What makes a small protein fit a phosphopantetheinyl transferase domain: a walk through successive mutants

Our target was a 4'-phosphopantetheinyl transferase domain-containing protein from Streptomycetaceae. Enzymes of this family attach the phosphopantetheine arm of coenzyme A to carrier proteins. Every structure and every binding outcome described here was computed, and no experiment stands behind any of them.

The target sequence was: MPDGVVHASVRLGDAEVHTLLGEIPRDPDLSLLTSTERAAAARMTPVRRAEFAFGRSLLRRAAALVLHRPVRELTPAEDTDGGPPRFAQAPGLGTSVSHSGGMAAVAVCVGASVGIDVEPVTVPQAATLRRWASYPSYRGLAELEGTEQAQRFTRTWTVQEACAKAVGEGLAARPWQIPVESGRDQGAWGAVRWMRLDSRQDLALAVATAPAGAHDREYSW

The site combined strand residues, among them Val6, His7, Ala8, Ser9, Glu16 and Leu21, with loop residues such as Asp3, Gly4, Asp185, Leu197, Asp198 and Ser199. It therefore offered greasy patches, exposed strand backbone and several acids, with Arg196 as a basic neighbor.

The binder was a minibinder of 87 residues, which began as: MELELRIHVSRSSAIDIAAALGRNFLRRARRADPKVRARLEISFSDGDKFVIAIDGNDVTFSRSASIDVGAERIERAARRLFEAARR

Predicted structure:
Amino acid sequence: MPDGVVHASVRLGDAEVHTLLGEIPRDPDLSLLTSTERAAAARMTPVRRAEFAFGRSLLRRAAALVLHRPVRELTPAEDTDGGPPRFAQAPGLGTSVSHSGGMAAVAVCVGASVGIDVEPVTVPQAATLRRWASYPSYRGLAELEGTEQAQRFTRTWTVQEACAKAVGEGLAARPWQIPVESGRDQGAWGAVRWMRLDSRQDLALAVATAPAGAHDREYSW
Amino acid sequence: MELELRIHVSRSSAIDIAAALGRNFLRRARRADPKVRARLEISFSDGDKFVIAIDGNDVTFSRSASIDVGAERIERAARRLFEAARR
């Protein structure tokens, strides 16, 4: 386990979620990357390469913890439809990766889909505040100022993103419409369960679970 | 309501991060339900761990192994977290 990585496990409904959180190193260890992953990383900027390499390494370590398998036996593969990284060795393992603000967070969950999102707390632009003021989850945001407004906005969005990732729909989930009660530290959206796991005032972190198979609900329309 | 958070850190230098996460977890659990039963476990790679449990207003502290002389920061952080949970 790399220095400074924090492992947390928490129960969300009937699902046990395991998370790893850490600072992205300037010179990440590439030893856990496959030849395919190294080829992909070679086409990235140094900053993006560090994010990619560290995120993939953390995800592989998280999977190893819950599967009781050697780290080097686990090779993530991406879905052809752009979904979350999956492991061929553990098709029932939910996975999610997020990196922002120099931080990387991963989540794994046996038998459920999982989403994780990490975001630095930032002051929203005025145009963003106007656009989102009409959505229920952001009611009262315009009446706040400074750090409190930034925290409220970023925490709400981070929960919505985690929930959207948990159901595997990305922007199709319209995350801004997901009902998150402002000021809550945990909650539900239908069968989705979510919780905040942040430790710092300047960083939002949330995790969410959805029942197994939610990701595979594609319709032939 | 019942909640559990387990935090593992690889070395004592990460204890402040783990303590902050643990404090937030316990405070938020109590805020959500004054009669909550919540368990916080923080463990270290050397095998030491400590547990803080809340059952309504009752707060308990335990640890599973003796901490060597170099672990005074860990013990101090754990004691502060326990005292904060009792308020």
């Amino acid at each position: 386990m790399p220095d400074g990585v924090v492992h947390a496990s928490v129960r969300l409904g009937d699902a046990e979620v395991h998370t790893l959180l850490g600072e992205i190193p300037r010179d990440p260890d590439l030893s856990l990357l496959t030849s395919t992953e190294r080829a992909a990383a070679a086409r990235m900027t140094p900053v993006r390469r560090a994010e990619f390499a560290f995120g993939r390494s953390l995800l592989r370590r998280a999977a190893a913890l819950v599967l009781h398998r050697p780290v080097r036996e686990l090779t993530p593969a991406e879905d052809t439809d752009g979904g979350p990284p999956r492991f061929a060795q553990a098709p029932g393992l939910g996975t999610s990766v997020s990196h922002s603000g120099g931080m990387a967070a991963v989540a794994v969950c046996v038998g459920a889909s999982v989403g994780i999102d990490v975001e630095p707390v930032t002051v929203p632009q005025a145009a963003t505040l106007r656009r989102w003021a009409s959505y229920p989850s952001y009611r009262g945001l315009a009446e706040l100022e400074g750090t409190e407004q930034a925290q409220r906005f970023t925490r709400t969005w981070t929960v919505q993103e985690a929930c959207a990732k948990a159901v595997g729909e990305g922007l199709a989930a319209r995350p801004w419409q997901i009902p998150v009660e402002s000021g809550r530290d945990q909650g539900a959206w239908g069968a989705v369960r979510w919780m905040r796991l942040d430790s710092r005032q300047d960083l939002a972190l949330a995790v969410a679970t959805a029942p197994a198979g939610a990701h595979d609900r594609e319709y032939s329309w | 309501m019942e909640l559990e958070l387990r935090i593992h850190v690889s070395r004592s230098s990460a204890i402040d991060i783990a303590a902050a996460l643990g404090r937030n977890f316990l405070r938020r659990a109590r805020r959500a339900d004054p009669k909550v039963r919540a368990r916080l476990e923080i463990s270290f790679s050397d095998g030491d761990k400590f547990v803080i449990a809340i059952d309504g207003n009752d707060v308990t502290f335990s640890r599973s192994a003796s901490i060597d002389v170099g672990a005074e920061r860990i013990e101090r952080a754990a004691r502060r977290l326990f005292e904060a949970a009792r308020r």

In the starting model, the backbones of binder Arg6 and His8, on the first strand, hydrogen-bonded with the backbones of target Ser9 and His7. Binder Arg11, in the following loop, formed a salt bridge with target Asp3. Along the first helix, Ile17 lay against Val6, Leu21 against Leu197, and the Asn24 side chain hydrogen-bonded to the backbone of Asp198. Further along, Arg28 and Arg31 both reached Asp185. Replacements are written as old residue, position, new residue, and each mutant was compared with the incumbent, the best design so far.

The first mutant carried p.Ile7Leu on the first strand and p.Ala32Gly at the end of the first helix. It scored far below the incumbent, which stayed in place. Ile7 had only grazed target Val6, His7 and Ala8, and Ala32 had grazed Gln186. The model no longer placed the mutant reliably, and such light contacts do not explain so large a drop.

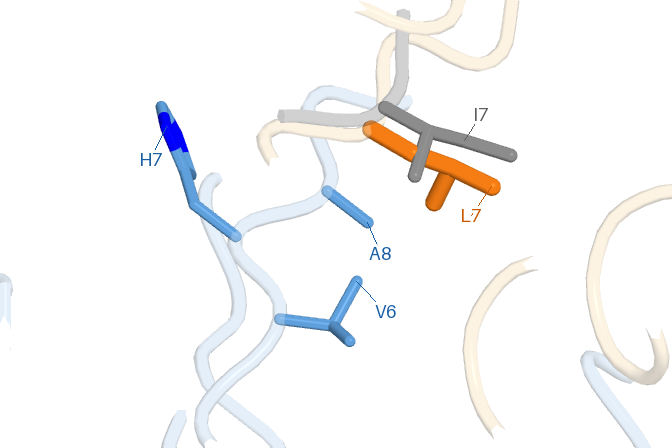
The p.Ile7Leu replacement, with the old side chain in gray, the new one in orange and target Val6, His7 and Ala8 in blue. Each close-up shows one of several predicted models, with close polar atoms joined by dashes; the discussion ignores those that don't recur across predictions.

The next mutant joined two helix replacements, p.Arg28Ile and p.Arg31Lys. Predicted binding was improved, and this mutant became the incumbent. Arg28 had bridged Asp185 and Asp198 but sat near the like-charged Arg196; Ile28 kept only its packing on Asp185. Lys31 preserved the salt bridge with Asp185. Perhaps removing one positive charge near Arg196 helped, though the two replacements were not separated.

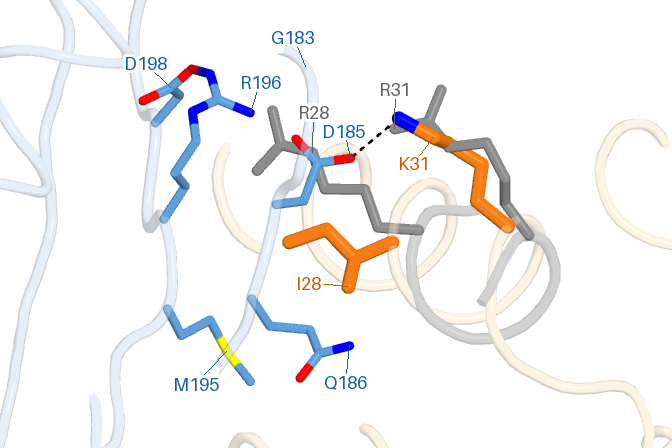
The p.Arg28Ile and p.Arg31Lys replacements near target Asp185, Arg196 and Asp198.

Then came p.Leu3Asn on the first strand, p.Arg11Leu in the loop and p.Asn24Ala on the helix. Predicted binding was strongly reduced, so the incumbent held. Arg11 had packed on target Asp3, and the Asn24 side chain had hydrogen-bonded to the backbone of Arg196; Leu3 had merely brushed Met195. Alanine cannot make that side-chain hydrogen bond, which may have contributed.

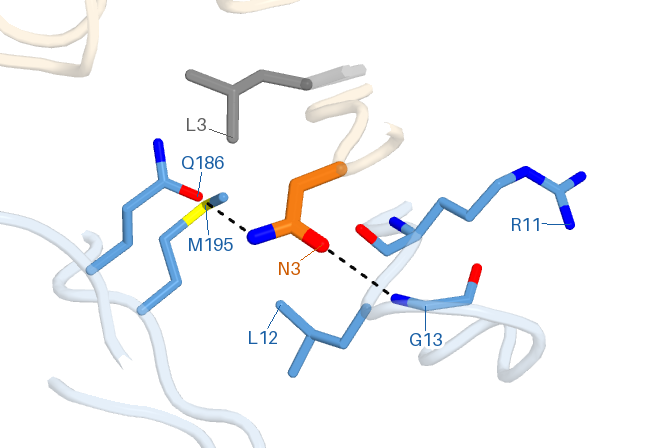
The p.Leu3Asn replacement, drawn with target Gln186 and Met195.

Another triple mutant brought p.Ser13Glu and p.Leu21Ile, both on the first helix, together with p.Ser62Glu on the fourth strand. It scored far below the incumbent and was set aside. Ser13 had hydrogen-bonded to Asp3 and to the backbone of Gly4, while binder Leu21 had packed on the target's own Leu21, Leu197 and Ser199. Ser62 had no steady contact. The added acid near Asp3 may have been unfavorable, but this set cannot show which replacement mattered.

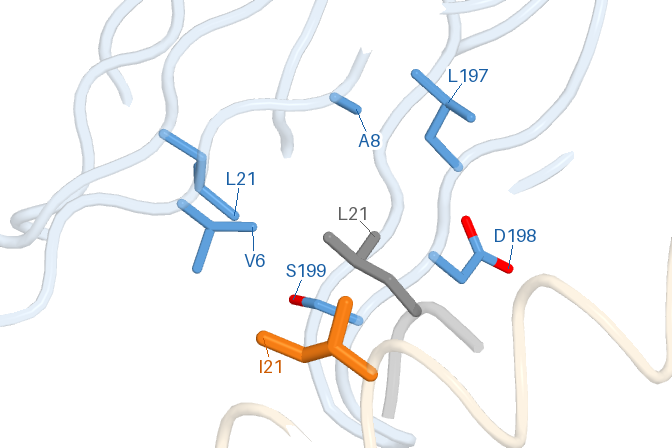
The p.Leu21Ile replacement beside target Leu21, Leu197 and Ser199.

Next were p.Arg6Met on the strand and p.Ile17Phe and p.Phe25Gly on the helix. This combination also sent the score far below the incumbent, which remained. Arg6 had paired with Ser9 through its backbone and formed a salt bridge with Glu16; Ile17 had packed on Val6, and Phe25 had lacked steady contact. Methionine has no charge with which to answer Glu16, a plausible part of the loss.

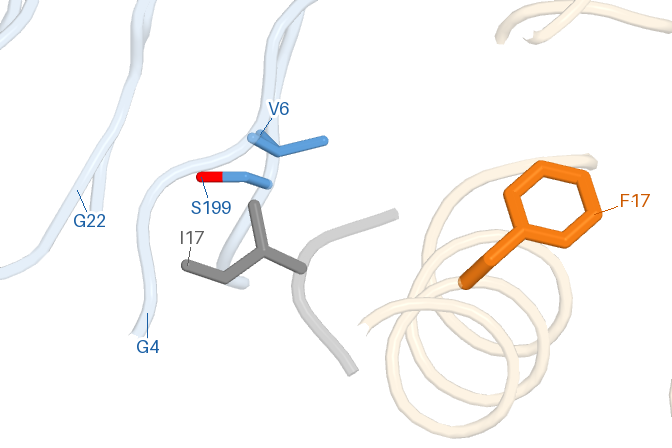
The p.Ile17Phe replacement laid onto the earlier design's pose, near target Val6, Gly22 and Ser199.

A double mutant followed, with p.Arg6Leu and p.Arg11Lys. Its predicted binding was far weaker, and the incumbent was kept. Arg6 had held the same backbone pairing and Glu16 salt bridge, and Arg11 had packed on Asp3. Leucine, like methionine, cannot form that salt bridge. Lysine at position 11 retained the positive charge, so charge alone does not account for the result there.

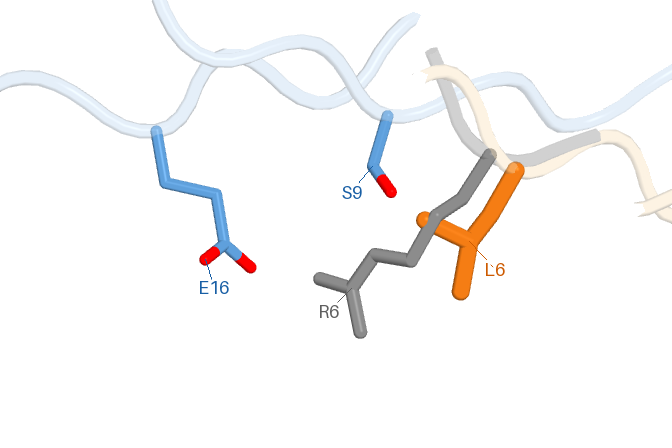
The p.Arg6Leu replacement, with target Ser9 and Glu16.

The following mutant paired p.Arg11Ser in the loop with p.Leu21Ile on the helix. It scored far below the incumbent, which carried on unchanged. Before the change, Arg11 had rested on Asp3, and Leu21 had sat among target Leu21, Leu197 and Ser199. Isoleucine is as greasy as leucine but differently branched, so shape may have mattered; the pair leaves that unsettled.

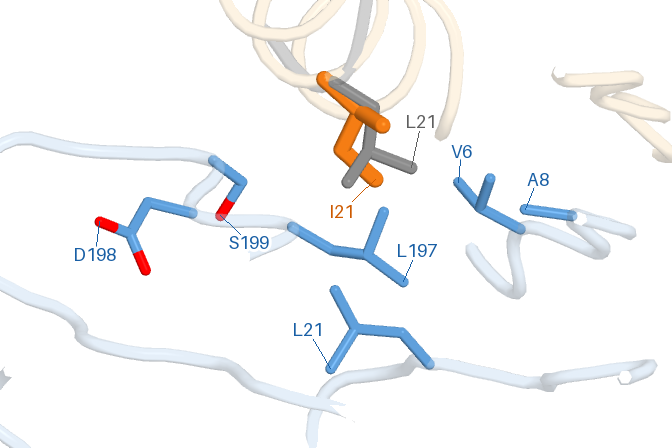
The p.Leu21Ile replacement in the company of p.Arg11Ser, near target Leu21, Leu197 and Ser199.

Now consider p.Arg11Ser, p.Ser13Glu and p.Ile17Leu together. Predicted binding was improved, and this mutant became the incumbent. Ser11 still packed on Asp3 and its side chain gained a hydrogen bond to the backbone of Gly4. Glu13 packed on Asp3 despite their like charges. Leu17 touched both Val6 and target Leu21, where Ile17 had met only Val6. The extra greasy contact may have helped, but the three were never tested apart.

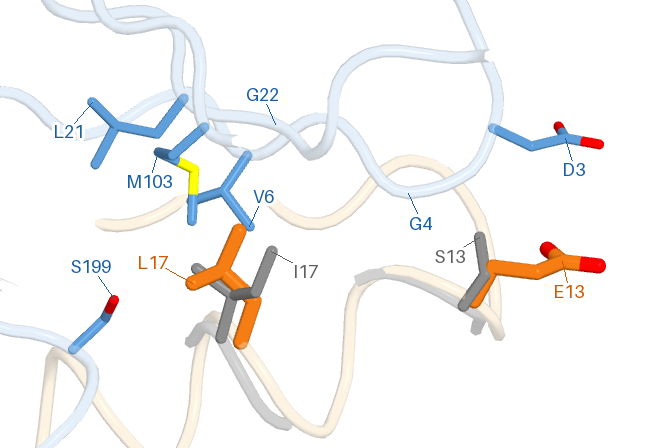
The p.Ile17Leu and p.Ser13Glu replacements, with target Asp3, Val6 and Leu21.

On that new background, a mutant combined p.Ser10Arg in the loop with p.Leu17Phe and p.Ile28Lys on the helix. It scored far below the incumbent, which stayed. Ser10 had lightly touched Met1 and Val5, Leu17 had packed on Val6 and target Leu21, and Ile28 had packed on Asp185 and Arg196. Lysine would bring positive charge back toward Arg196, one possible cost among three.

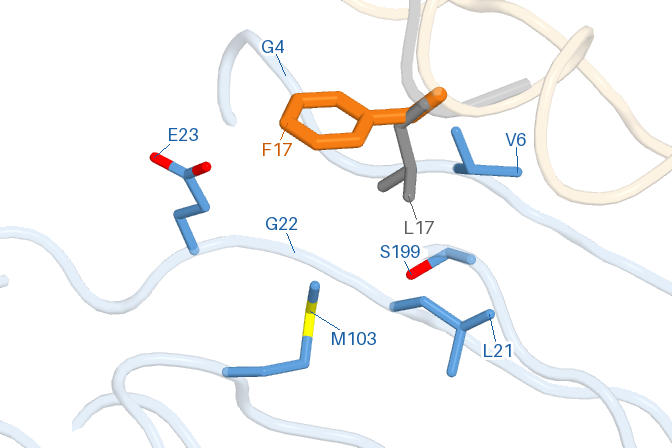
The p.Leu17Phe replacement laid onto the earlier design's pose, near target Val6, Leu21 and Gly22.

The next set was p.Ile7Asn on the strand, p.Ser10Met in the loop and p.Asn24Lys on the helix. Predicted binding was greatly reduced, and the incumbent was retained. Ile7 had skimmed Val6, His7 and Ala8; Ser10 had lightly met Met1 and Val5; Asn24 had packed on Asp198 and hydrogen-bonded to its backbone. Polar asparagine probably suited the greasy neighborhood of position 7 less well than isoleucine.

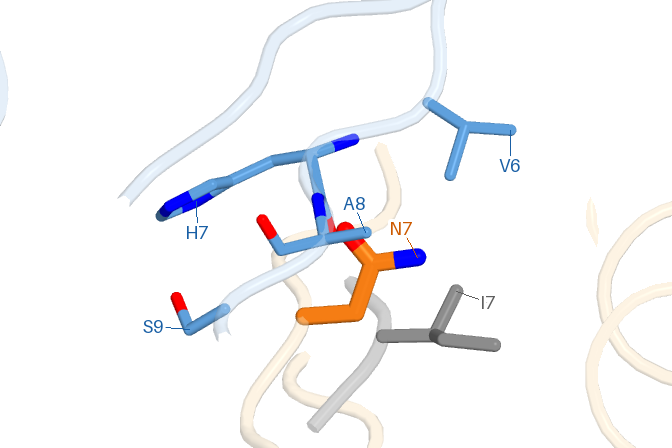
The p.Ile7Asn replacement laid onto the earlier design's pose, with target Val6, His7 and Ala8.

Two strand replacements, p.Leu5Ile and p.Ile7Lys, then appeared with p.Ala14Leu on the helix. The score fell far below that of the incumbent, which was not displaced. Leu5 had made loose contact around Ala8, Ser9, Val10 and Leu197, Ile7 around Val6, and Ala14 had packed on Gly4. A charged lysine near Val6 and a bulkier residue beside Gly4 are both reasonable suspects.

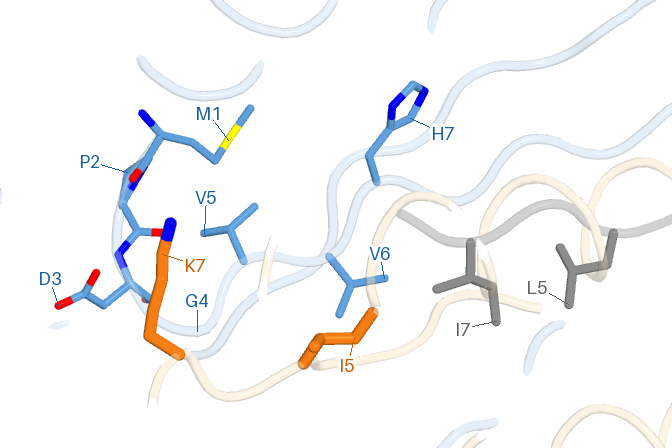
The p.Ile7Lys and p.Leu5Ile replacements laid onto the earlier design's pose, near target Val5, Val6 and His7.

A double mutant, p.Leu5Met with p.Ser10Pro, came next. Predicted binding was essentially unchanged, so the incumbent was kept. Met5 still lightly touched Ser9 and Leu197, and Pro10 packed more firmly on Met1 and Val5. Asn24 exchanged its hydrogen bond to the backbone of Asp198 for one to the backbone of Arg196. These modest exchanges may simply have balanced out.

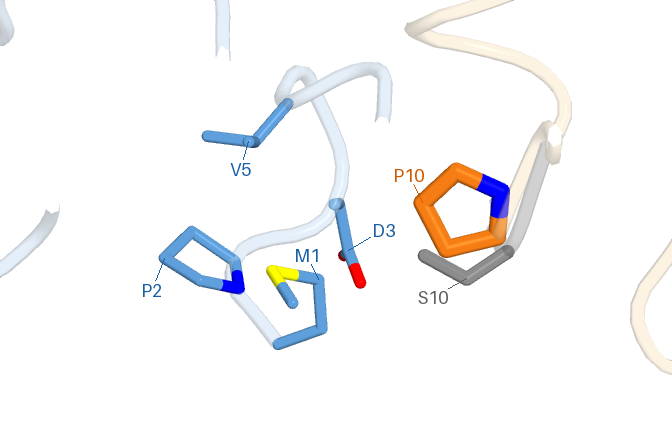
The p.Ser10Pro replacement, with target Met1, Asp3 and Val5.

The same p.Ser10Pro returned with two helix replacements, p.Ala14Gly and p.Ala20Gly. Predicted binding was improved, and the mutant became the incumbent. Pro10 packed on Met1, while Gly14 and Gly20 touched the target more lightly than the alanines had. Elsewhere, Ile7 and Val9 now packed on Val6, and binder Leu21 regained Leu197 while losing Val6. The smaller glycines may have let neighboring residues settle closer, though their separate effects are unknown.

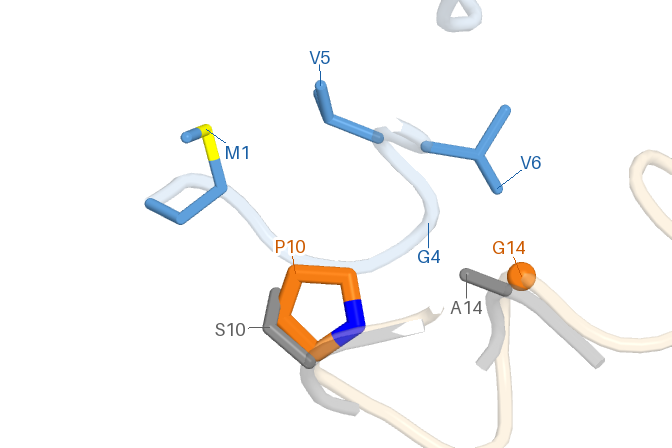
The p.Ser10Pro and p.Ala14Gly replacements, with target Met1, Gly4 and Val6.

Against this incumbent stood p.Ala19Arg and p.Asn24Thr on the helix and p.Ser64Leu in a distant loop. The mutant scored far below it and was not carried forward. Asn24 had packed on Asp198, whereas Ala19 and Ser64 had made no steady contact. The contacts do not identify which replacement did the damage.

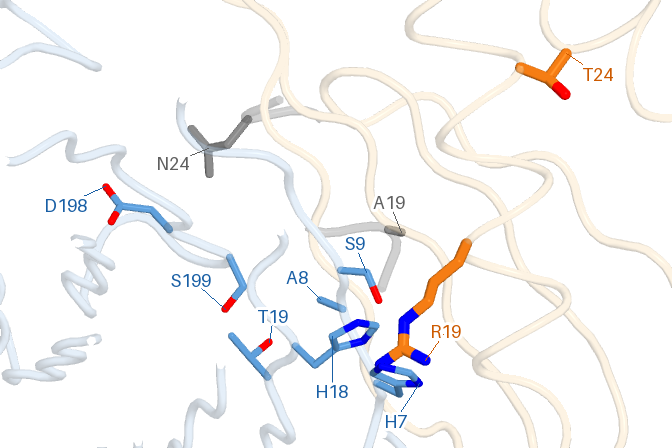
The p.Asn24Thr and p.Ala19Arg replacements laid onto the earlier design's pose, near target Ser9, Asp198 and Ser199.

The last mutant carried p.Gly20Leu, p.Arg27Tyr and p.Ile28Arg, all on the first helix. Predicted binding was sharply reduced, and the incumbent stood. Gly20 had lightly touched Asp198 and Ser199, Arg27 had formed a salt bridge with Asp185, and Ile28 had packed on Asp185 and Met195. Tyrosine cannot replace that salt bridge, which may be part of the answer.

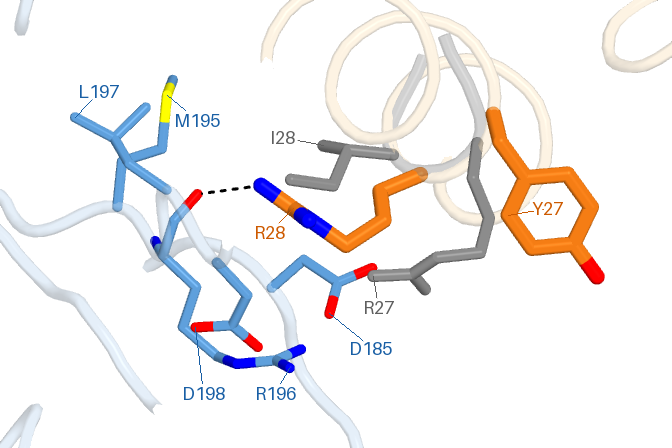
The p.Ile28Arg and p.Arg27Tyr replacements, near target Asp185, Met195 and Arg196.

The overall best was therefore the mutant that introduced Pro10, Gly14 and Gly20 on top of the earlier accepted replacements, and it scored far above the start. Its sequence was: MELELRIHVPSSEGIDLAAGLGRNFLRIARKADPKVRARLEISFSDGDKFVIAIDGNDVTFSRSASIDVGAERIERAARRLFEAARR

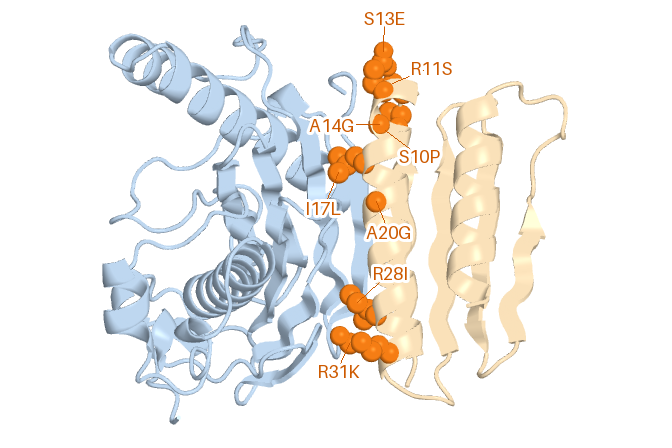
The whole final complex, with the target in pale blue, the binder in pale orange and the side chains that differ from the start as orange spheres.

What did this target want from a binder? The predictions favored a first strand whose backbone pairs with target His7 and Ser9, with arginine at position 6 to meet Glu16; methionine and leucine there both belonged to losing sets. Position 7 favored isoleucine beside Val6, while leucine, asparagine and lysine all appeared in mutants that fell far behind.

In the loop, proline at position 10 was tolerated or better, and serine at position 11 served well in the final design. On the helix, leucine at positions 17 and 21 suited the greasy patch around Val6, target Leu21 and Leu197. Phenylalanine at 17 and isoleucine at 21 each lost twice, always in company. Glycine at 14 and 20 came with improvement, and leucine at either position with loss.

Near the acids, Arg27 and Lys31 answered Asp185, while position 28 favored isoleucine over a positive charge close to Arg196. Asn24 was best left alone, since alanine, lysine and threonine all came with large losses. Glutamate at position 13 was accepted despite lying near Asp3, so like charge was not always prohibitive. Because nearly every mutant mixed several replacements, these are leanings of the predictions, and single replacements would be needed to firm them up.